# Designing a minibinder for a Pseudomonas virulence factor

A proline just ahead of a lysine-rich tail marks one end of the binding site on this target, a quorum-sensing-regulated virulence factor from Pseudomonas. From there the site runs across helices to a group of strands. The structures and binding effects described here all come from prediction, not laboratory measurement.

Target: MLRLTVPSIALLLALPFSVQAASLKDFELNKMLKDVAQKSNETLPREINEHILEVAYTVEDNQLIDHLSVQSDYAQSMRDNPKVVYLQMGASVCRNVNYRKLMAQGAIMRYEFTENKSNRPVASVRFVESDCPKEPPAKKK

Starting binder: MTEEEKIIKLMAKRNIAFEFGLDEDELEDIDEDDELYKEVYNVLKEAFQKLKKKYGEKTAKKILFEMFFFFLHFFN

Predicted complex (target, then binder):
Amino acid sequence: MLRLTVPSIALLLALPFSVQAASLKDFELNKMLKDVAQKSNETLPREINEHILEVAYTVEDNQLIDHLSVQSDYAQSMRDNPKVVYLQMGASVCRNVNYRKLMAQGAIMRYEFTENKSNRPVASVRFVESDCPKEPPAKKK
Amino acid sequence: MTEEEKIIKLMAKRNIAFEFGLDEDELEDIDEDDELYKEVYNVLKEAFQKLKKKYGEKTAKKILFEMFFFFLHFFN
């Protein structure tokens, strides 16, 4: 009689309804992100500018991942300046109303930059809703 | 104010203006004591100093300006 375990029964009975609702929300978010990726991929690959090619979107759980390829002559300046990459991508993400809506639902906007041809890493940045400023800058009096 | 400081201030204000949809004539209205402005300015200043040490001032200006221009129009 020494191996009957109360924890197993308590574990089954202790699962709250909110855990099931969160699981359903995670599933719905993942499906939504996959639909976004599929639609975005219809126009990819495309040149962002002369240095950067937008290659494809993928989804991992709640992460919408944009994969970008960087020309070799530009890759090192991005590797040397990760804070600038974060700053600039953040401005682009946070101004986008549709991305703001996705992040408000728990999505992570993720950007993976690799070097053209070699595929070596260049930069990796991620954004959640709290990374976006809530108020515009103060104005001079 | 040095030419370097003028460039960094302009870039910081344009980054903020892009994020919040401010017009070019609104840049002068941004309070330089604003905490977001100071954060953006310091990131750009630090990056410029690092580039200047590695490549010299002329090349550092070119690289920083190219990063600023191309990234800010990422999601046109």
């Amino acid at each position: 009689m020494l191996r009957l375990t109360v924890p197993s029964i308590a574990l089954l009975l202790a699962l709250p309804f909110s855990v099931q609702a969160a699981s359903l929300k995670d599933f719905e978010l993942n499906k939504m992100l996959k639909d976004v990726a599929q639609k975005s991929n219809e126009t990819l690959p495309r040149e962002i500018n002369e240095h950067i090619l937008e290659v494809a979107y993928t989804v991992e759980d709640n992460q919408l991942i944009d994969h970008l390829s960087v020309q070799s002559d530009y890759a090192q300046s991005m590797r040397d300046n990760p804070k600038v990459v974060y700053l600039q991508m953040g401005a682009s993400v946070c101004r986008n109303v549709n991305y703001r809506k996705l992040m408000a639902q728990g999505a992570i906007m993720r950007y993976e930059f690799t070097e053209n041809k070699s595929n070596r890493p260049v930069a990796s940045v991620r954004f959640v809703e709290s990374d976006c400023p809530k108020e515009p800058p103060a104005k001079k009096k | 104010m040095t030419e370097e400081e003028k460039i960094i201030k302009l870039m910081a204000k344009r980054n903020i203006a892009f994020e919040f949809g401010l017009d070019e004539d609104e840049l002068e209205d941004i309070d330089e004591d604003d905490e977001l402005y100071k954060e953006v300015y310091n990131v750009l200043k630090e990056a410029f100093q690092k580039l200047k040490k590695k490549y010299g001032e002329k090349t550092a200006k070119k690289i920083l300006f190219e990063m600023f221009f191309f990234f800010l129009h990422f999601f046109n």

Each candidate makes swaps in the incumbent, the best design so far. Swapped residues belong to the 76-residue binder, and the residues they contact belong to the target.

## Phe18Val + Glu19Met + Tyr55Asn + Phe70Trp

What follows from swaps spread over helices 1, 3 and 4?

Result: Predicted binding is unchanged, so the starting design stays. Trp70 moves from Asn49 and His51 to the nonpolar Ile48, Ile52, Met89 and Phe113. Val18 loses packing on Ser92 and Arg95, so gains and losses may cancel.

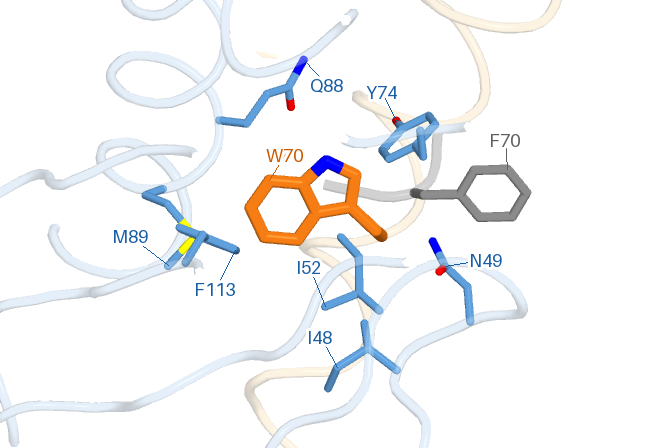
Phe70Trp near target Ile48, Ile52 and Phe113, with the old side chain gray, the new one orange and target residues blue. The close-ups each come from a single predicted structure, whose polar contacts are dashed; the text goes by what most predictions agree on, which may be fewer bonds.

## Phe68Tyr + Phe75Val

How do a hydroxyl in helix 4 and a smaller end-loop residue fare?

Result: The calculation has no preference. Val75 gives up Met89 and Tyr111 but keeps Ser92 and Tyr99 and reaches Val93 and Asn96. Tyr68, like phenylalanine, only grazes Gln88.

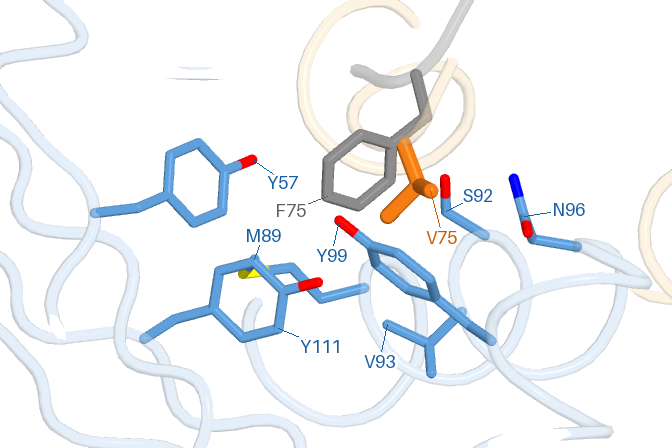
Phe75Val near target Ser92, Val93 and Tyr99.

## Glu19Lys + Leu22Phe + Glu26Tyr + Phe68Tyr

What about a charge reversal in helix 1 and new rings beyond it?

Result: Predicted affinity holds steady. Lys19 packs on Ala91, Cys94 and Pro133 as glutamate did, suggesting that the charge's sign matters little. Phe22 and Tyr26 reach Pro136 and Pro137, respectively, without net benefit.

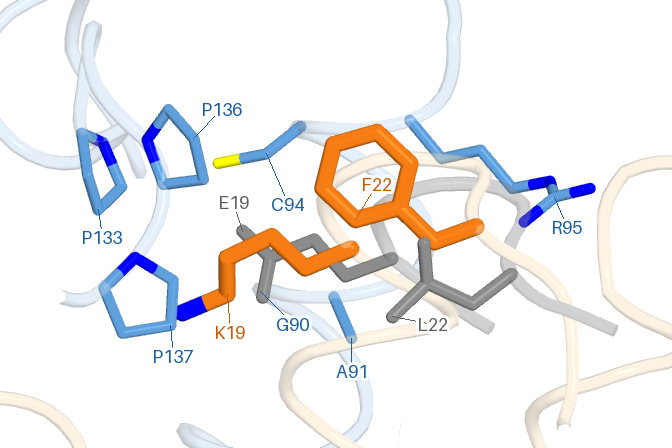
Glu19Lys and Leu22Phe near target Ala91, Pro133 and Pro136.

## Phe18Trp + Val40Ile

Does extra bulk in helices 1 and 3 matter?

Result: Predicted binding is about the same. Trp18 keeps Ala91 and Arg95 and now hydrogen-bonds to Ser92. Ile40 rests on Leu87 as valine did.

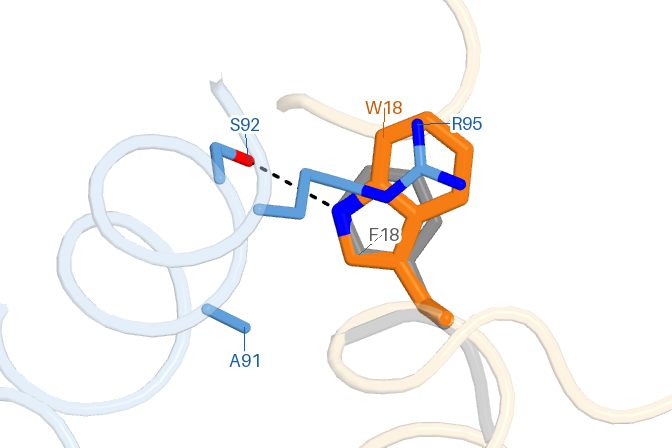
Phe18Trp near target Ala91, Ser92 and Arg95.

## Phe74Trp + Phe75Arg

What happens when both end-loop phenylalanines change?

Result: The candidate is neither favored nor disfavored by the calculation. Trp74 keeps Ile48, Leu68, Met89 and Tyr111 and adds Ser92. Arg75 finds no lasting partner, so its ring may be dispensable, at least beside tryptophan.

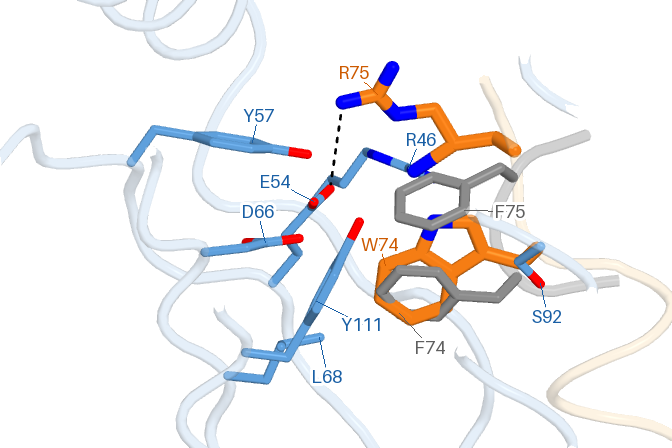
Phe74Trp and Phe75Arg near target Leu68, Ser92 and Tyr111.

## Asn15Gln + Phe74Met

How do a longer amide in helix 1 and a flexible end-loop residue compare?

Result: Predicted affinity stays level. Gln15 turns a glancing contact into packing and a hydrogen bond to the Leu87 backbone. Met74, still nonpolar, keeps Ile48 and Leu68 while trading Met89 and Tyr111 for Phe113.

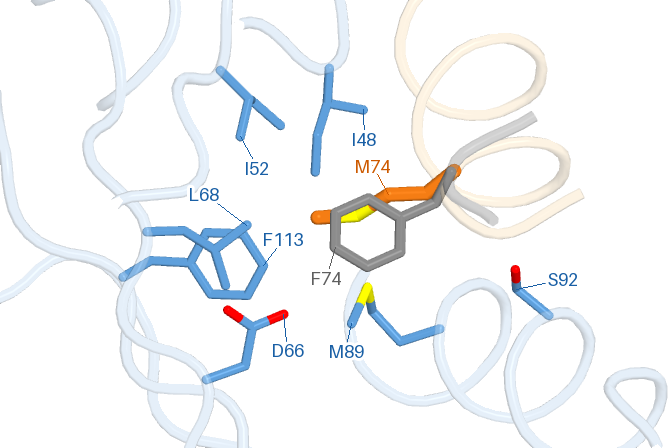
Phe74Met near target Ile48, Leu68 and Phe113.

## Asn15Ser + Phe20Leu + Phe68Ala + Phe74Leu

What comes of shrinking side chains near both ends of the binder?

Result: Predicted binding is reduced. The pose shifts, and Leu20 loses phenylalanine's hold on Pro133, Glu135, Pro136 and Pro137. Leu74 leaves Ile48 and Leu68, and Ala68 has no steady contact. Lost packing is a plausible cause, though no swap is isolated.

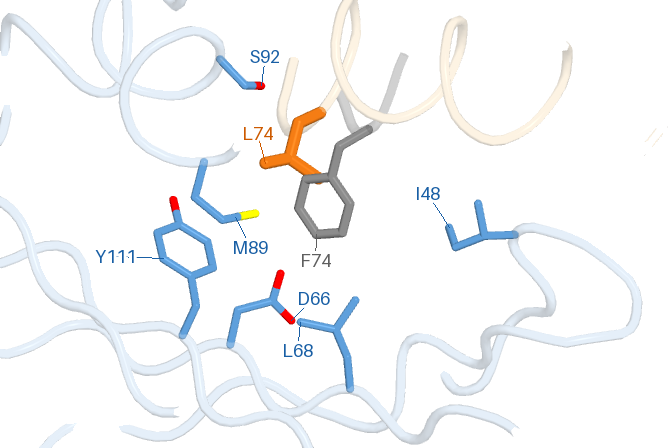
Phe74Leu near target Ile48, Leu68 and Met89.

## Glu19Ile + Leu51Met

How does the calculation treat two nonpolar replacements in helices 1 and 3?

Result: Predicted affinity is higher, and this candidate becomes the incumbent. Ile19 covers Ala91 and Pro133 without bringing a charge to that nonpolar surface. Met51 packs on Asn81, which leucine only brushed, and binder Asn15 gains hydrogen bonds to the Leu87 backbone and Gln88. Either swap could be responsible.

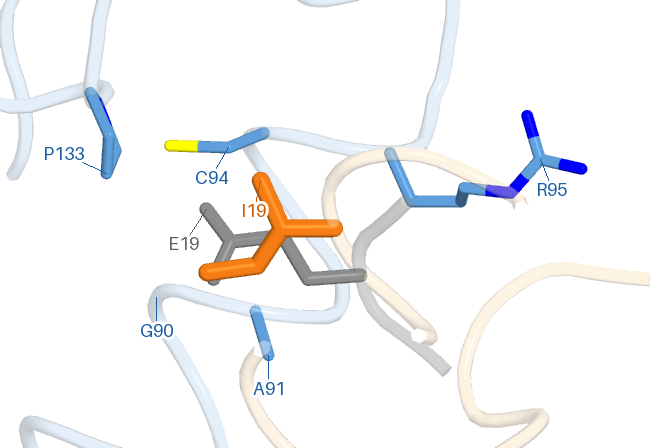
Glu19Ile near target Ala91, Cys94 and Pro133.

## Glu66Ser + Phe74Leu

What if helix 4 loses an acid and the end loop a ring?

Result: Predicted binding is unchanged. Ser66 removes a like-charge approach to Glu50, while Leu74 keeps Ile48 and Met89 but loses Leu68. Leucine is evidently tolerable at 74 in this combination.

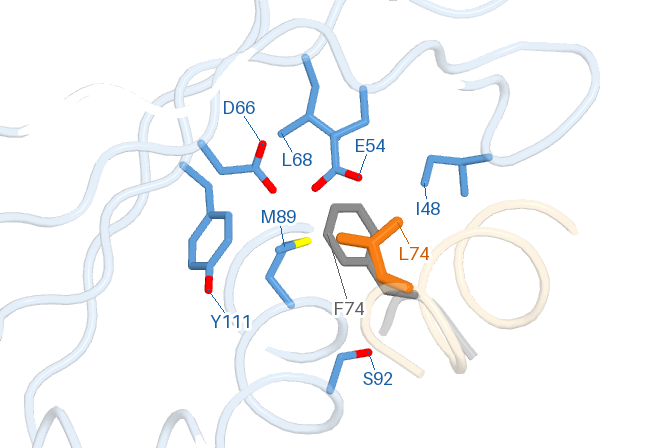
Phe74Leu near target Ile48, Leu68 and Met89.

## Phe20Leu + Phe74Ile

How do branched side chains compare with rings in helix 1 and the end loop?

Result: The pair is predicted to impair binding severely. Leu20 slips off Pro133 and Glu135, keeping Pro136 and Pro137 and adding Lys139. Ile74 packs much as the tolerated leucine did, which casts suspicion on position 20. Aromatic rings generally stack well on prolines.

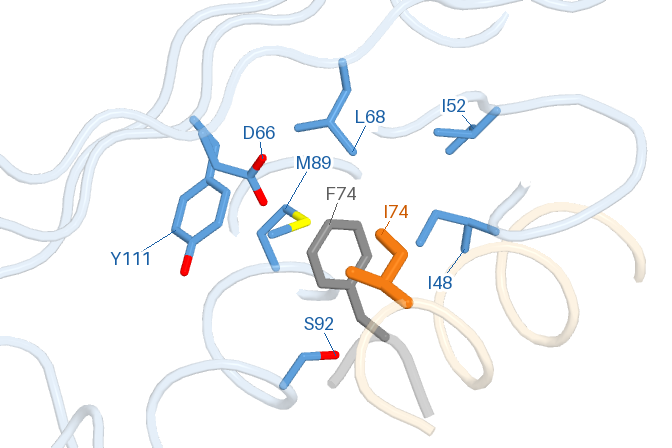
Phe74Ile near target Ile48, Leu68 and Met89.

## Asp34Trp + Met51Thr

What follows from a bulkier loop residue before helix 3 and a shorter one within it?

Result: Predicted affinity is much lower. Trp34 still packs on Pro137 and Ala138 but loses aspartate's hydrogen bond to the Ala138 backbone. Thr51 scarcely reaches Asn81. Either loss may contribute.

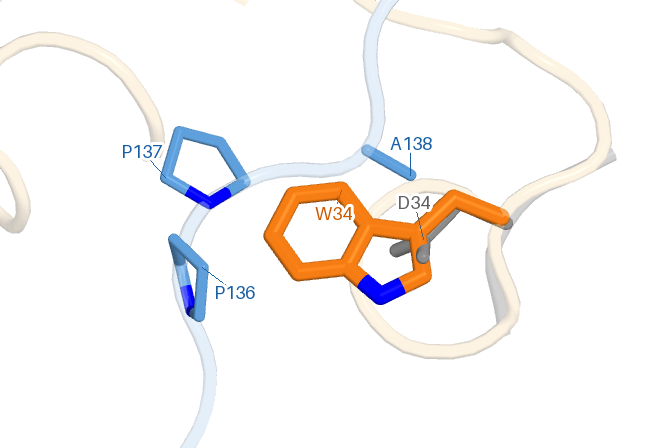
Asp34Trp near target Pro136, Pro137 and Ala138.

## Ile16Phe + Phe18Tyr + Tyr55Trp + Glu66Met

How do larger rings and a methionine fare across helices 1, 3 and 4?

Result: The calculation strongly disfavors them. Phe16 keeps Pro137, and Tyr18, Trp55 and Met66 all add packing. However, binder Ile30 leaves Pro137 and binder Asp31 loses its backbone bond to Ala138. Extra bulk may unsettle the target's tail.

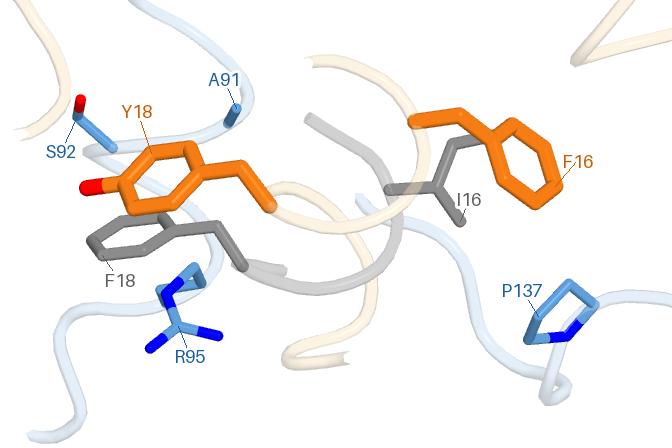
Phe18Tyr and Ile16Phe near target Ser92, Arg95 and Pro137.

## Asp31Ala + Glu46Gln

Does removing acids from the loop after helix 2 and from helix 3 matter?

Result: Predicted binding stays much the same. Ala31 keeps the packing on Ala138, Lys139 and Lys140 and the backbone bond to Ala138, which needs no acidic side chain. Gln46 gives up only a faint contact with Lys83.

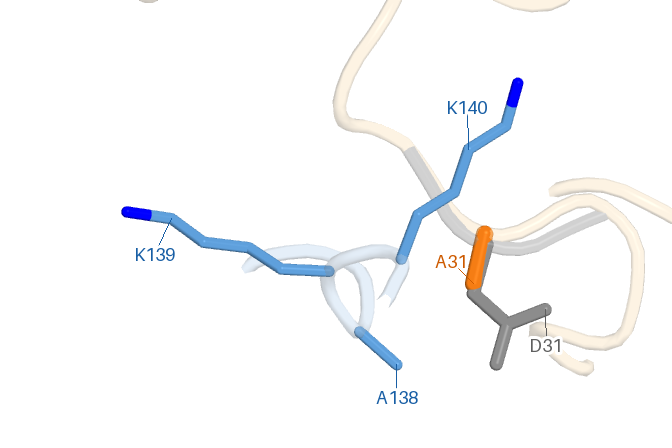
Asp31Ala near target Ala138, Lys139 and Lys140.

## Phe20Met + Lys54Asn

What about a flexible side chain in helix 1 and an amide in helix 3?

Result: Predicted binding is sharply reduced. Met20 keeps only Pro137 of the ring's partners and adds Lys139, while Asn54 loses the salt bridge to Asp80. Both losses could matter.

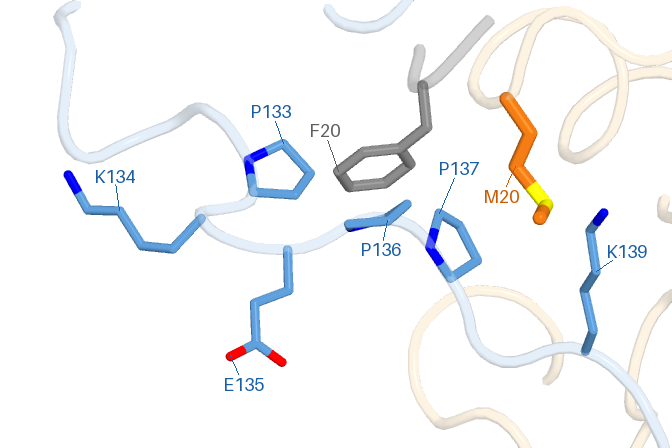
Phe20Met near target Pro133, Pro137 and Lys139.

## Met51Leu + Met67Leu + Phe69Tyr + Phe71Leu

How do three leucines and a tyrosine perform in helices 3 and 4?

Result: Predicted affinity is essentially unchanged. Leu71 keeps the ring's packing on Val85, Gln88, Met89 and Phe113, and Leu67 holds Tyr74 and Met78 but not Val84. Leu51 only skims Asn81, so methionine may not be essential there.

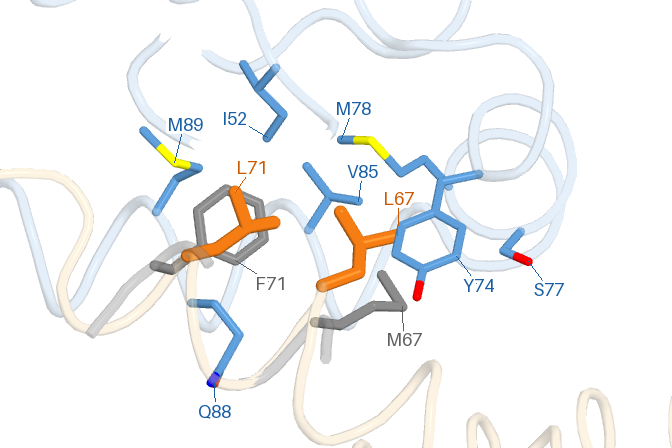
Phe71Leu and Met67Leu near target Tyr74, Met78 and Met89.

## Asp34Arg + Phe68Val

What do a charge reversal before helix 3 and a smaller helix 4 residue do?

Result: They are predicted to impair binding. Val68 still packs on Gln88, but Arg34 loses Ala138 and its backbone hydrogen bond. Tryptophan lost that bond too, hinting that the short acceptor matters. Positive charge may also suit the lysine-rich tail poorly.

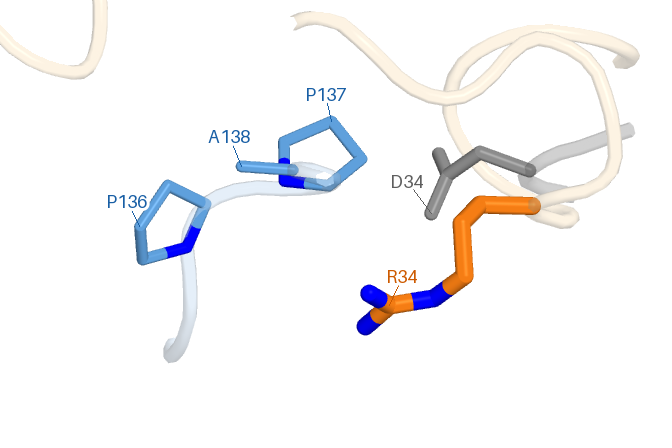
Asp34Arg near target Pro136, Pro137 and Ala138.

## Met1Glu + Phe18His + Gly21Lys + Met67Leu

What happens with polar swaps around helix 1 and a leucine in helix 4?

Result: Predicted binding is improved, making this the new incumbent. His18 adds a hydrogen bond to Arg95, and Lys21 packs on that arginine, which glycine hardly reached. Leu67 adds Ser77 and Asn81, while Glu1 has no steady contact. Leu67 appeared earlier without a gain, so the Arg95 contacts may matter, but credit cannot be separated.

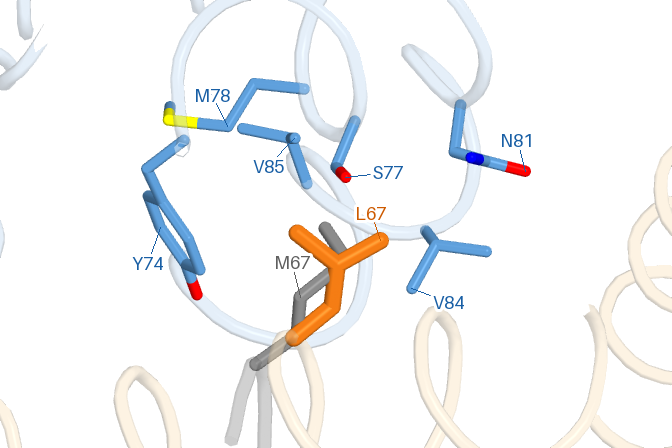
Met67Leu near target Tyr74, Ser77, Asn81 and Val84.

## Glu28Met + Leu44Phe + Glu66Asn + Phe68Trp

How do fewer acids and more bulk in helices 2 to 4 compare?

Result: The calculation rates them about equal to the incumbent. Met28 and Asn66 retain backbone-mediated bonds to Lys140 and Tyr74, respectively. Phe44 keeps Val84 but loses Leu87, and Trp68 loosens its contact with Gln88.

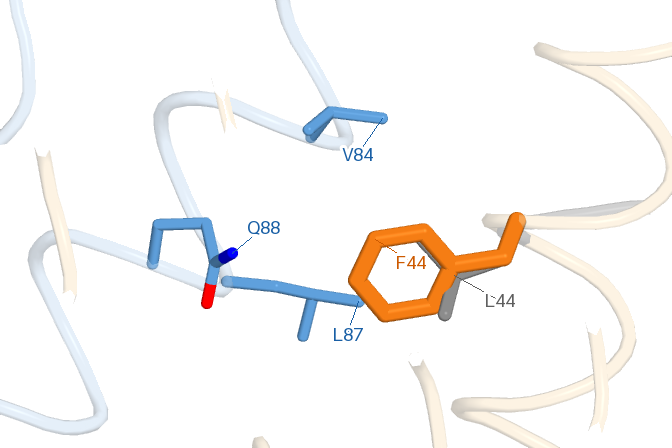
Leu44Phe near target Val84, Leu87 and Gln88.

## Phe20Tyr + Phe71Leu

What follows from adding a hydroxyl in helix 1 and removing a ring in helix 4?

Result: Predicted affinity is lower, so the incumbent stays. Tyr20 keeps its packing and adds a hydrogen bond to the Glu135 backbone. Leu71 gains Val85 but loses Ile52 and Phe113. It was tolerated earlier while reaching Phe113, so that loss may matter, but the contacts do not settle the cause.

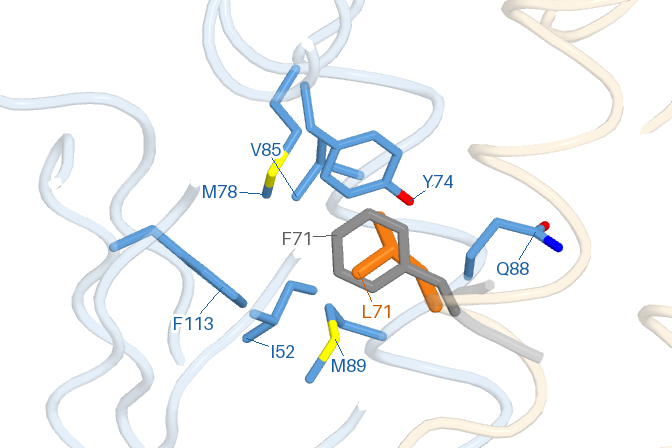
Phe71Leu near target Ile52, Val85 and Phe113.

## What this target wants from a binder

The best design carries Glu19Ile + Leu51Met and Met1Glu + Phe18His + Gly21Lys + Met67Leu. Its predicted binding is far better than the start's, and its interface is modelled with confidence.

Final binder: ETEEEKIIKLMAKRNIAHIFKLDEDELEDIDEDDELYKEVYNVLKEAFQKMKKKYGEKTAKKILFELFFFFLHFFN

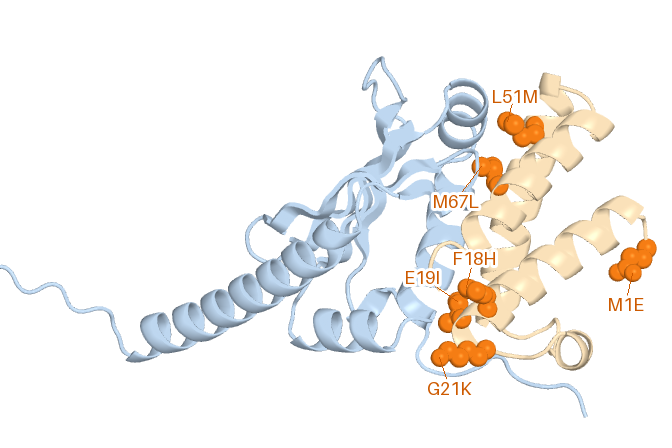
The final complex, with the target pale blue, the binder pale orange and side chains that differ from the start as orange spheres.

Along the target's tail, the predictions favor binder Phe20 against the prolines, Asp34 bonded to the Ala138 backbone, and backbone pairing through binder residues 29 and 31. Every candidate replacing Phe20 or Asp34 is disfavored, although each carries other swaps.

On the target's helices, they favor a design with nonpolar Ile19 over Ala91 and Pro133, His18 and Lys21 beside Arg95, Leu67 against Tyr74 and Met78, Met51 at Asn81, and Lys54 paired with Asp80. Toward the strands, binder positions 71 and 74 suit nonpolar side chains, with phenylalanine the safer choice at 71. Binder positions 68 and 75 are more permissive.

The predictions argue against loosening the hold on the tail, or adding bulk merely to gain contacts elsewhere.